Engineer: The target is the toxin RelE3 from Cytophagia: MQVVYLKRFSKDLDKITQPKDRKAIAEVIELVKQAEKIEELPGVKKLAGFDNAFRLRSGNYRIGVFMEGNIVQFARVAHRKDIYKMFP

The starting design is an 82-residue minibinder: DEYIDNFEDLVFSFSYIVENPEKYGGKVDKKLRAGLKEVIRLLRKIIKSGKFKKVKKSVDRLIEVAGKYSKEMVEMIEKVFQ

Folding the sequences together gives this model.
């Protein structure tokens, strides 16, 4: 599938400085590029309230995406410990 | 436990409405925005505490607060905890 990075995702990713964590997230992105269907991705779950929003897993990280046709829009990424403060 | 993931996933869903109103199928008016802020605030407390007395009690409280603002938020919470 094709991938697009939303501005919030890029800002979230800039805050994740550990090379191991950045590498793990990059591996999920690569899996998305190679996959034909969103259901093939690790820990995938459809999010309530949207027809086209999903959450992916990369270890202790959660990655939020939107599907627009065959394009996966990376929207957010956060460590589980930070989810409780993810929204301002 | 699975219930922690459910509370975390609700933070994602509600935050997405605030951050991406154009992708939400419904109207994002002032009442919905106020409700989202209050429900997300309660979700933060539930997640941060790490102490879940009973999942049902926490869910009932979320539904009670959300119901003051939007039946759509209530439906989202109920769907996650089915």
């Amino acid at each position: 599938m094709q991938v697009v990075y939303l501005k919030r995702f890029s800002k979230d990713l800039d805050k994740i400085t550990q090379p191991k964590d950045r590498k793990a997230i990059a591996e999920v992105i690569e899996l998305v590029k190679q996959a034909e269907k969103i259901e093939e991705l690790p820990g995938v779950k459809k999010l309530a309230g949207f027809d086209n929003a999903f959450r992916l897993r990369s270890g202790n990280y959660r990655i939020g995406v939107f599907m627009e046709g065959n394009i996966v829009q990376f929207a957010r990424v956060a460590h589980r410990k930070d989810i409780y403060k993810m929204f301002p | 436990d699975e219930y922690i993931d459910n509370f975390e996933d609700l933070v994602f869903s509600f935050s997405y409405i605030v951050e991406n109103p154009e992708k939400y199928g419904g109207k994002v008016d002032k009442k919905l925005r106020a409700g989202l802020k209050e429900v997300i605030r309660l979700l933060r407390k539930i997640i941060k505490s790490g102490k879940f007395k009973k999942v049902k009690k926490s869910v009932d409280r979320l539904i009670e607060v959300a119901g003051k603002y939007s039946k759509e938020m209530v439906e989202m919470i109920e769907k996650v905890f089915q």

What does the site look like?

Analyst: All structures and binding outcomes here are computed, not measured. The binder's first helix lies across target strands and loops. Its acidic residues face the target's Lys45, Arg55, Arg57 and Arg80, while its hydrophobic residues meet the target's Leu47, Phe50, Phe66, Ile83 and Phe87.

Engineer: Is the binder mutant Asp9Pro/Ile47Phe better, worse or the same as the start?

Analyst: Far worse, by prediction. Binder Asp9 forms salt bridges with target Lys45 and Arg55, and binder Ile47 grazes target Tyr84. The mutant has no reliable pose. Proline removes the charge and probably distorts the helix, though phenylalanine may share the blame.

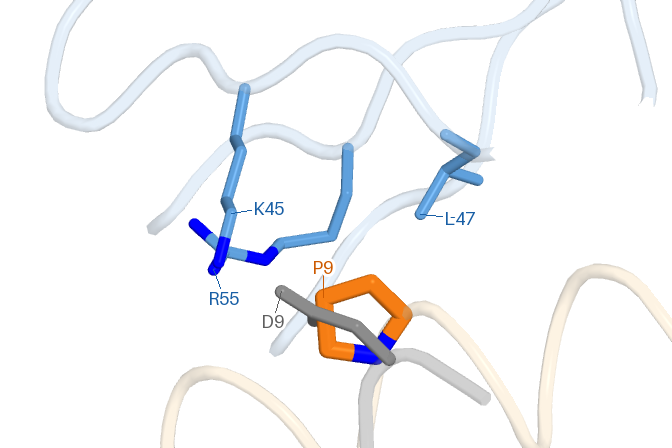
Asp9Pro is overlaid on the earlier pose, with the old side chain gray, the new one orange, and target Lys45, Leu47 and Arg55 blue. In every panel, a dashed line is a polar contact in that particular model; the text counts only contacts that most of the models share.

Engineer: Does Tyr16Leu/Tyr24Ser gain or lose affinity?

Analyst: Neither, as modelled, so the start remains the running best. Leu16 keeps tyrosine's contacts with target Phe50, Phe66 and Arg76 but not Leu47 or Gly64. Ser24, like Tyr24, touches target Phe50.

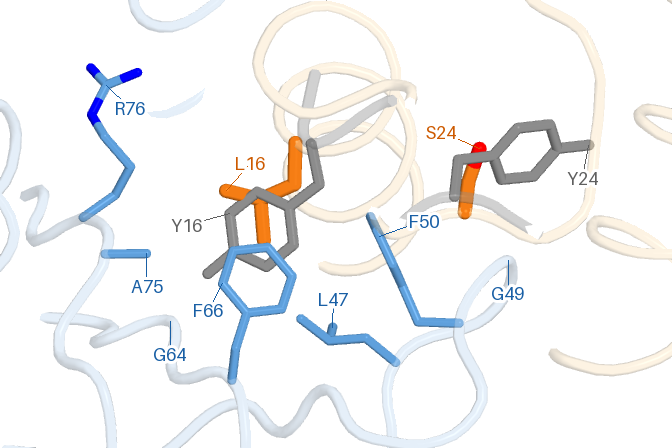
Tyr16Leu/Tyr24Ser is shown with target Phe50, Phe66 and Arg76.

Engineer: Does Asn6Glu improve binding?

Analyst: No, predicted binding is far worse. Asn6 hydrogen-bonds to target Lys45, and the mutant cannot be placed with confidence. Glutamate might seem to suit lysine, but its extra length or charge may fit poorly beside binder Asp5 and Asp9.

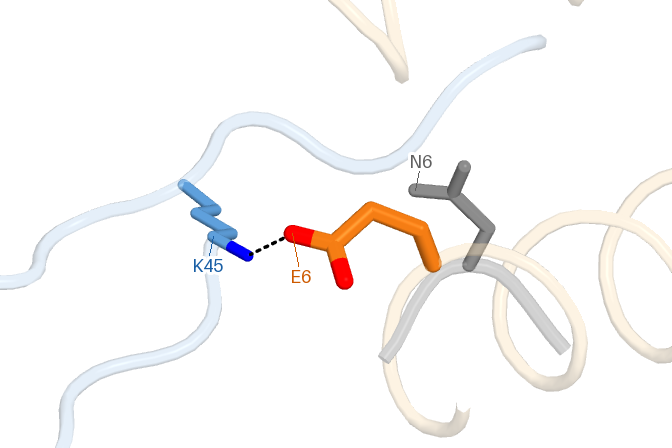
Asn6Glu is shown with target Lys45.

Engineer: What happens to binding with Arg44Lys?

Analyst: Predicted binding drops sharply. Arg44, on the second helix, lies against target Tyr84 and Phe87 and hydrogen-bonds to their backbones. Lysine keeps the charge yet gives no dependable pose, suggesting that arginine's broad, hydrogen-bonding tip matters.

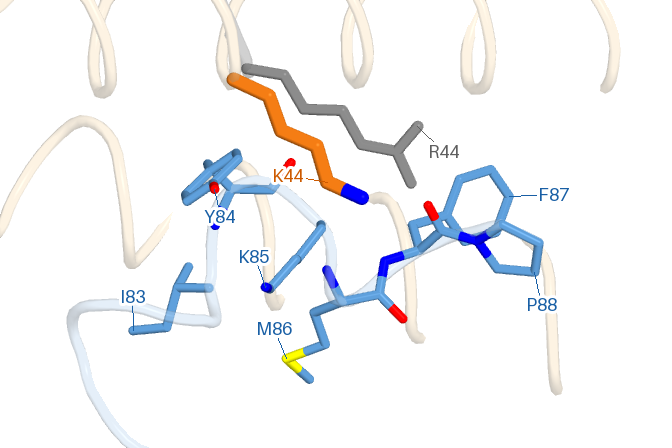
Arg44Lys is overlaid on the earlier pose beside target Tyr84 and Phe87.

Engineer: Would Glu8Tyr/Lys23Asp be an upgrade?

Analyst: No, a large predicted downgrade. Binder Glu8 pairs with target Arg80, and Lys23, in a binder loop, with target Glu68. The mutant's placement is uncertain. Removing one charge and reversing the other could spoil both salt bridges.

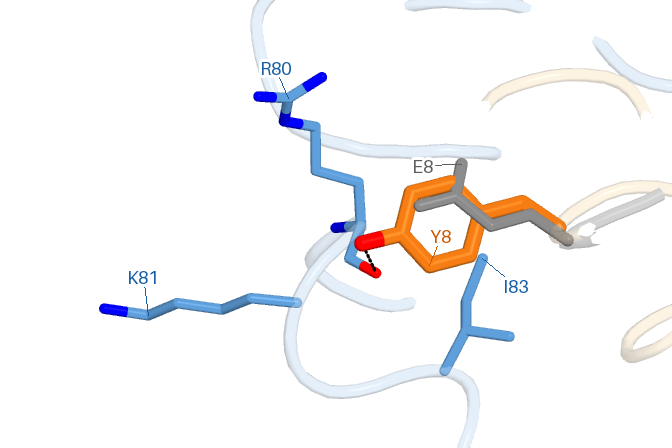
Glu8Tyr is shown with target Arg80, Lys81 and Ile83.

Engineer: How does Asn6Ile compare with the running best?

Analyst: It is predicted to be far worse. Isoleucine only brushes target Lys45 and cannot make asparagine's hydrogen bond. Binder Lys23 also loses its salt bridge. With glutamate failing too, this position seems to prefer a short, neutral, polar side chain.

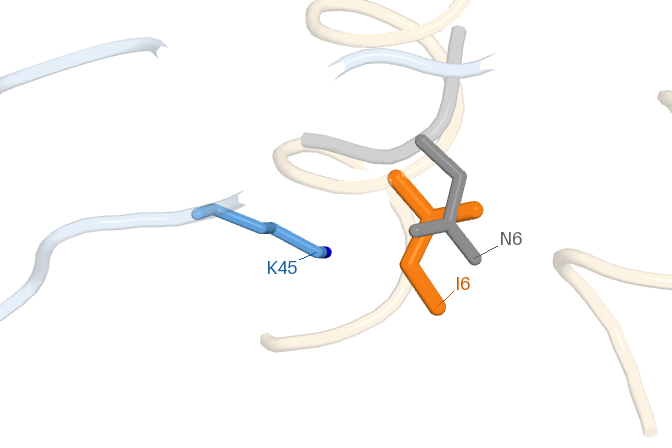
Asn6Ile is shown with target Lys45.

Engineer: Is affinity gained or lost with Tyr16Gln?

Analyst: Much of the predicted affinity is lost. Tyr16 sits among target Leu47, Phe50 and Phe66, whereas glutamine yields no convincing pose. A flexible amide is probably a poor partner for that hydrophobic patch.

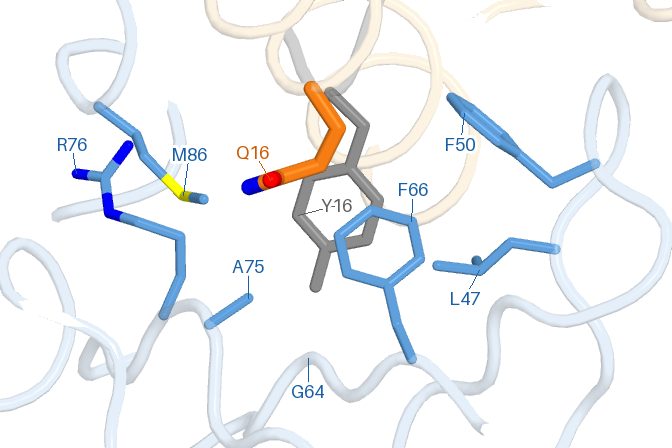
Tyr16Gln is overlaid on the earlier pose among target Leu47, Phe50 and Phe66.

Engineer: Does Glu8Met/Met76Thr bind better?

Analyst: No, computed binding is far weaker. Methionine cannot replace Glu8's salt bridge to target Arg80. On the fourth helix, threonine may be too small or polar to cover target Ala48 and Gly49 as Met76 does. No trustworthy pose emerges, and either mutation could be responsible.

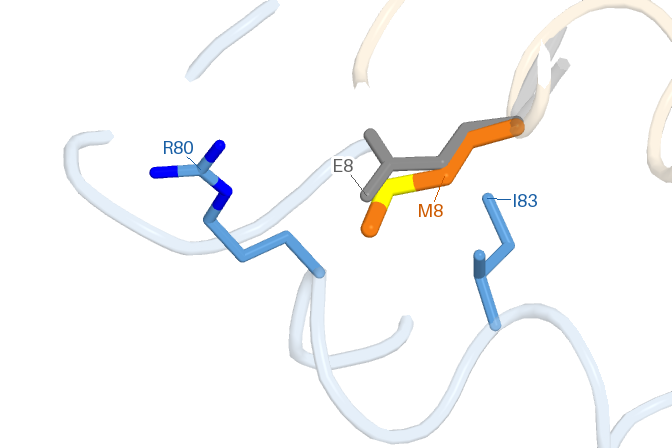
Glu8Met is shown with target Arg80 and Ile83.

Engineer: What does Tyr16Leu do alone?

Analyst: Predicted binding increases, making this the running best. Leucine touches less of the target than tyrosine but keeps Phe50 and Phe66, while binder Phe12 gains target Arg76. A compact hydrophobic residue may let the helix settle better. The earlier tie suggests that Tyr24Ser cancels this benefit.

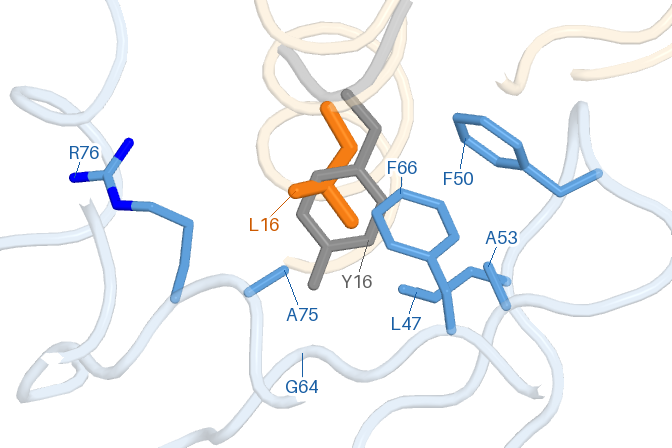
Tyr16Leu is shown with target Phe50, Phe66 and Arg76.

Engineer: Suppose Leu16Tyr/Met76Arg goes in. Is that an upgrade?

Analyst: No, a steep modelled downgrade. Tyr16 hydrogen-bonds to the target backbone at Gly64 but loses leucine's contact with Phe50. Binder Arg76 bonds to target Gly49 but leaves Ala48, which also loses its hydrogen bond from binder Ser13. Undoing the leucine probably contributes, so arginine's share is unclear.

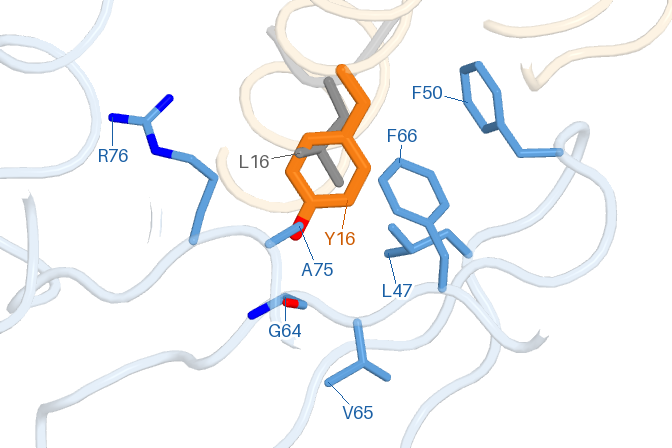
Leu16Tyr is shown with target Phe50, Gly64 and Phe66.

Engineer: Is Ser13Tyr better, worse or the same?

Analyst: Far worse in the predictions. Ser13 hydrogen-bonds to the backbone of target Ala48, and the mutant finds no clear pose. A bulky ring probably cannot fit so close to that loop.

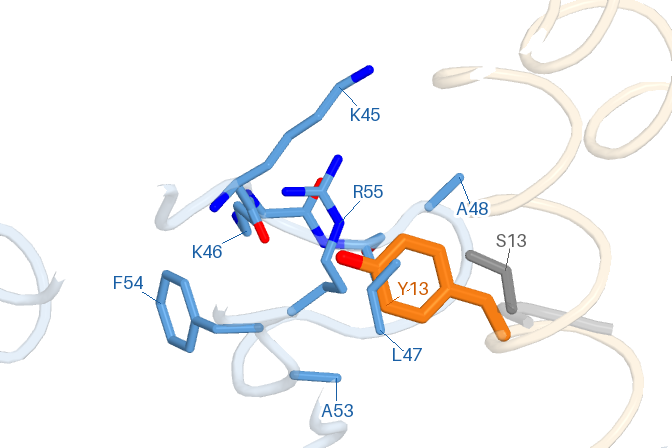
Ser13Tyr is overlaid on the earlier pose near target Leu47, Ala48 and Arg55.

Engineer: Does Ile40Asn/Met76Ile gain or lose affinity?

Analyst: It gains predicted affinity, and both mutations join Leu16 in the running best. Position 40, on the second helix, still meets target Phe87, and position 76 still covers target Ala48 and Gly49. Binder Phe14 and Tyr24 pick up target Phe87 and Phe50, respectively. That suggests a closer overall fit, but neither mutation can be credited alone.

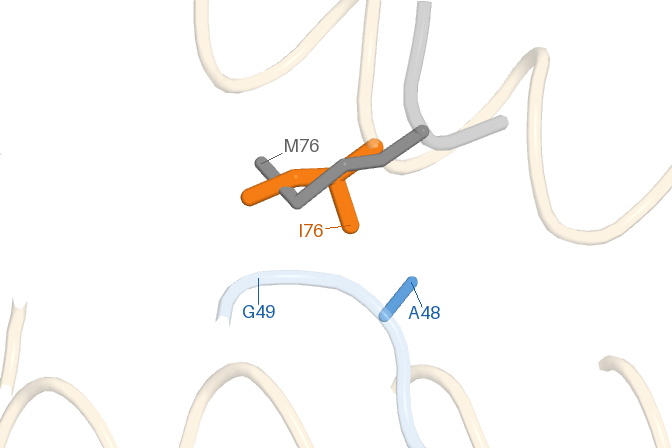
Met76Ile is shown with target Ala48 and Gly49.

Engineer: Does Asn20Asp strengthen binding?

Analyst: No, it is expected to bind worse. Either residue at this loop position rests on target Phe66, so the contacts don't explain the drop. A charge may be unwelcome beside that ring.

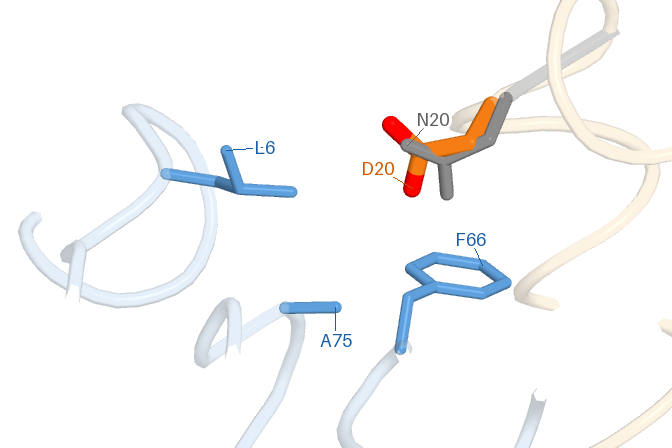
Asn20Asp is shown with target Leu6, Phe66 and Ala75.

Engineer: What happens with Asp5Trp/Phe14Ile?

Analyst: Computed binding falls steeply. In the running best, Asp5 forms salt bridges with target Arg57, Arg62 and Arg80, and binder Phe14 touches target Phe87. The mutant has no reliable pose. Losing the acid is a plausible cause, though losing the ring may matter too.

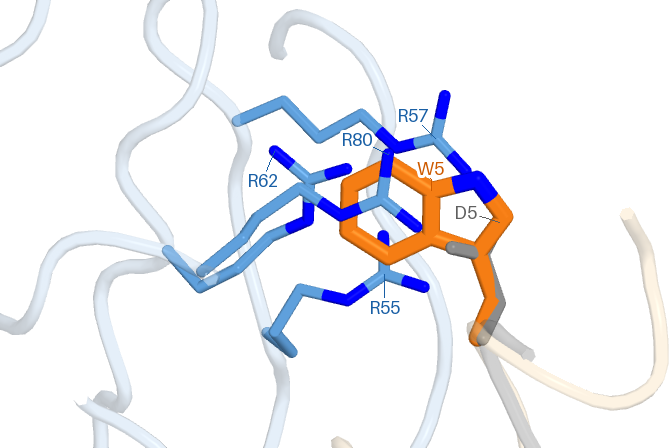
Asp5Trp is overlaid on the earlier pose near target Arg57, Arg62 and Arg80.

Engineer: Would swapping in Ser13Asp be an upgrade?

Analyst: No, a predicted downgrade. Aspartate trades serine's hydrogen bond to target Ala48 for a salt bridge with target Arg55. Other salt bridges form, but binder Asn6 and Asp9 lose their bonds to target Lys45. The added charge seems to disturb a better arrangement.

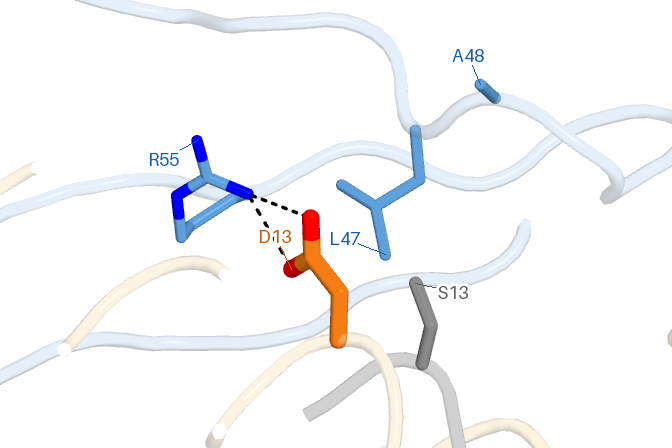
Ser13Asp is shown with target Leu47, Ala48 and Arg55.

Engineer: How does Ser15Thr compare with the running best?

Analyst: It is predicted to bind better and is carried forward. Both residues contact target Met86 and Phe87, and binder Lys48 now reaches target Tyr84. Threonine's extra methyl may fill space more snugly, though the contacts don't establish that.

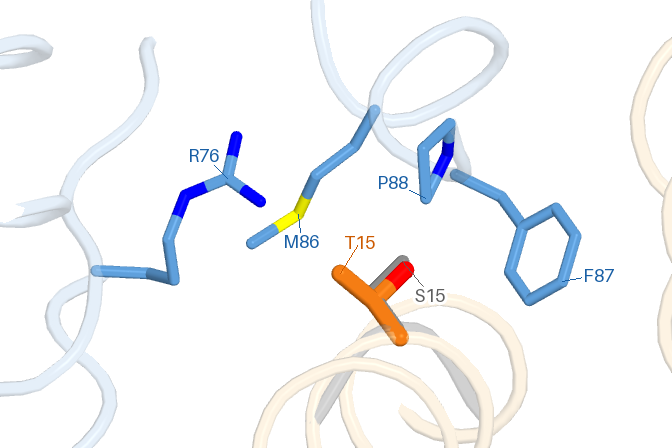
Ser15Thr is shown with target Met86 and Phe87.

Engineer: Does Phe14Trp/Tyr24Thr lose or gain affinity?

Analyst: It loses a great deal of predicted affinity. Trp14 still meets target Phe87, while Thr24 keeps target Phe50 but loses Gly49. Binder Lys23's salt bridge disappears too. The larger ring may shift the helix, or the smaller loop residue may give less support.

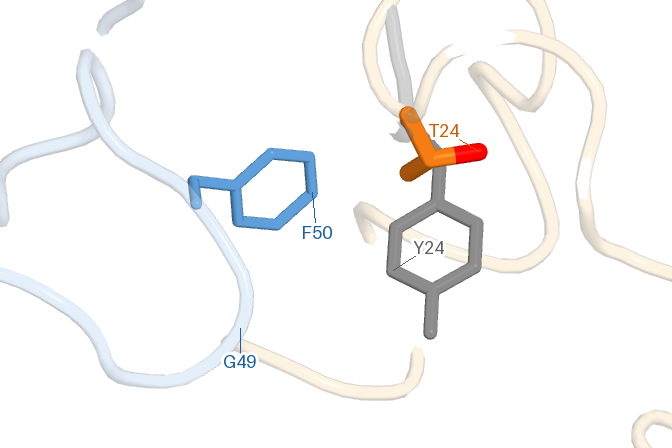
Tyr24Thr is shown with target Gly49 and Phe50.

Engineer: Which design is best overall?

Analyst: The one carrying Ser15Thr/Tyr16Leu/Ile40Asn/Met76Ile, which has a confidently modelled interface and is predicted to bind far better than the start: DEYIDNFEDLVFSFTLIVENPEKYGGKVDKKLRAGLKEVNRLLRKIIKSGKFKKVKKSVDRLIEVAGKYSKEMVEIIEKVFQ

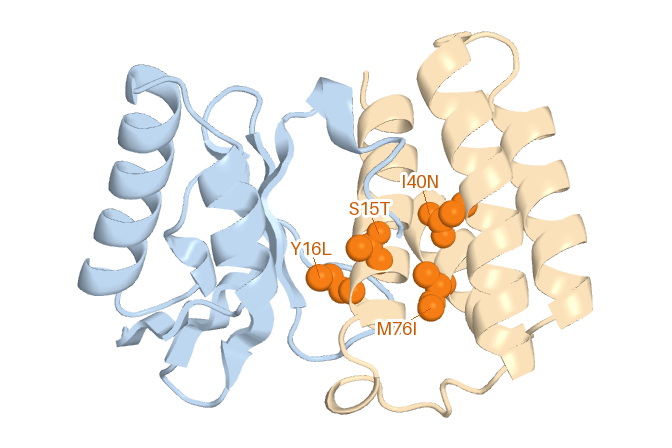
The final complex shows the target in pale blue and the binder in pale orange, with mutated side chains as orange spheres.

Engineer: What does this target want from a binder?

Analyst: The predictions favor a helix with acids at binder positions 5, 8 and 9 facing the target's basic patch, although those positions change only in paired mutants. They favor small, neutral hydrogen-bonding residues at 6 and 13, and arginine at 44.

For packing, binder Phe12, never mutated, sits at the centre, with leucine at 16 against target Phe50 and Phe66, and threonine at 15 against target Met86 and Phe87. Binder Asn40 and Ile76 are favored as a pair, and Phe14, Lys23 and Tyr24 appear worth keeping.

The predictions argue against extra acids at 6, 13 or 20, isoleucine at 6, bulk at 13, glutamine at 16, lysine at 44, and probably proline within the first helix.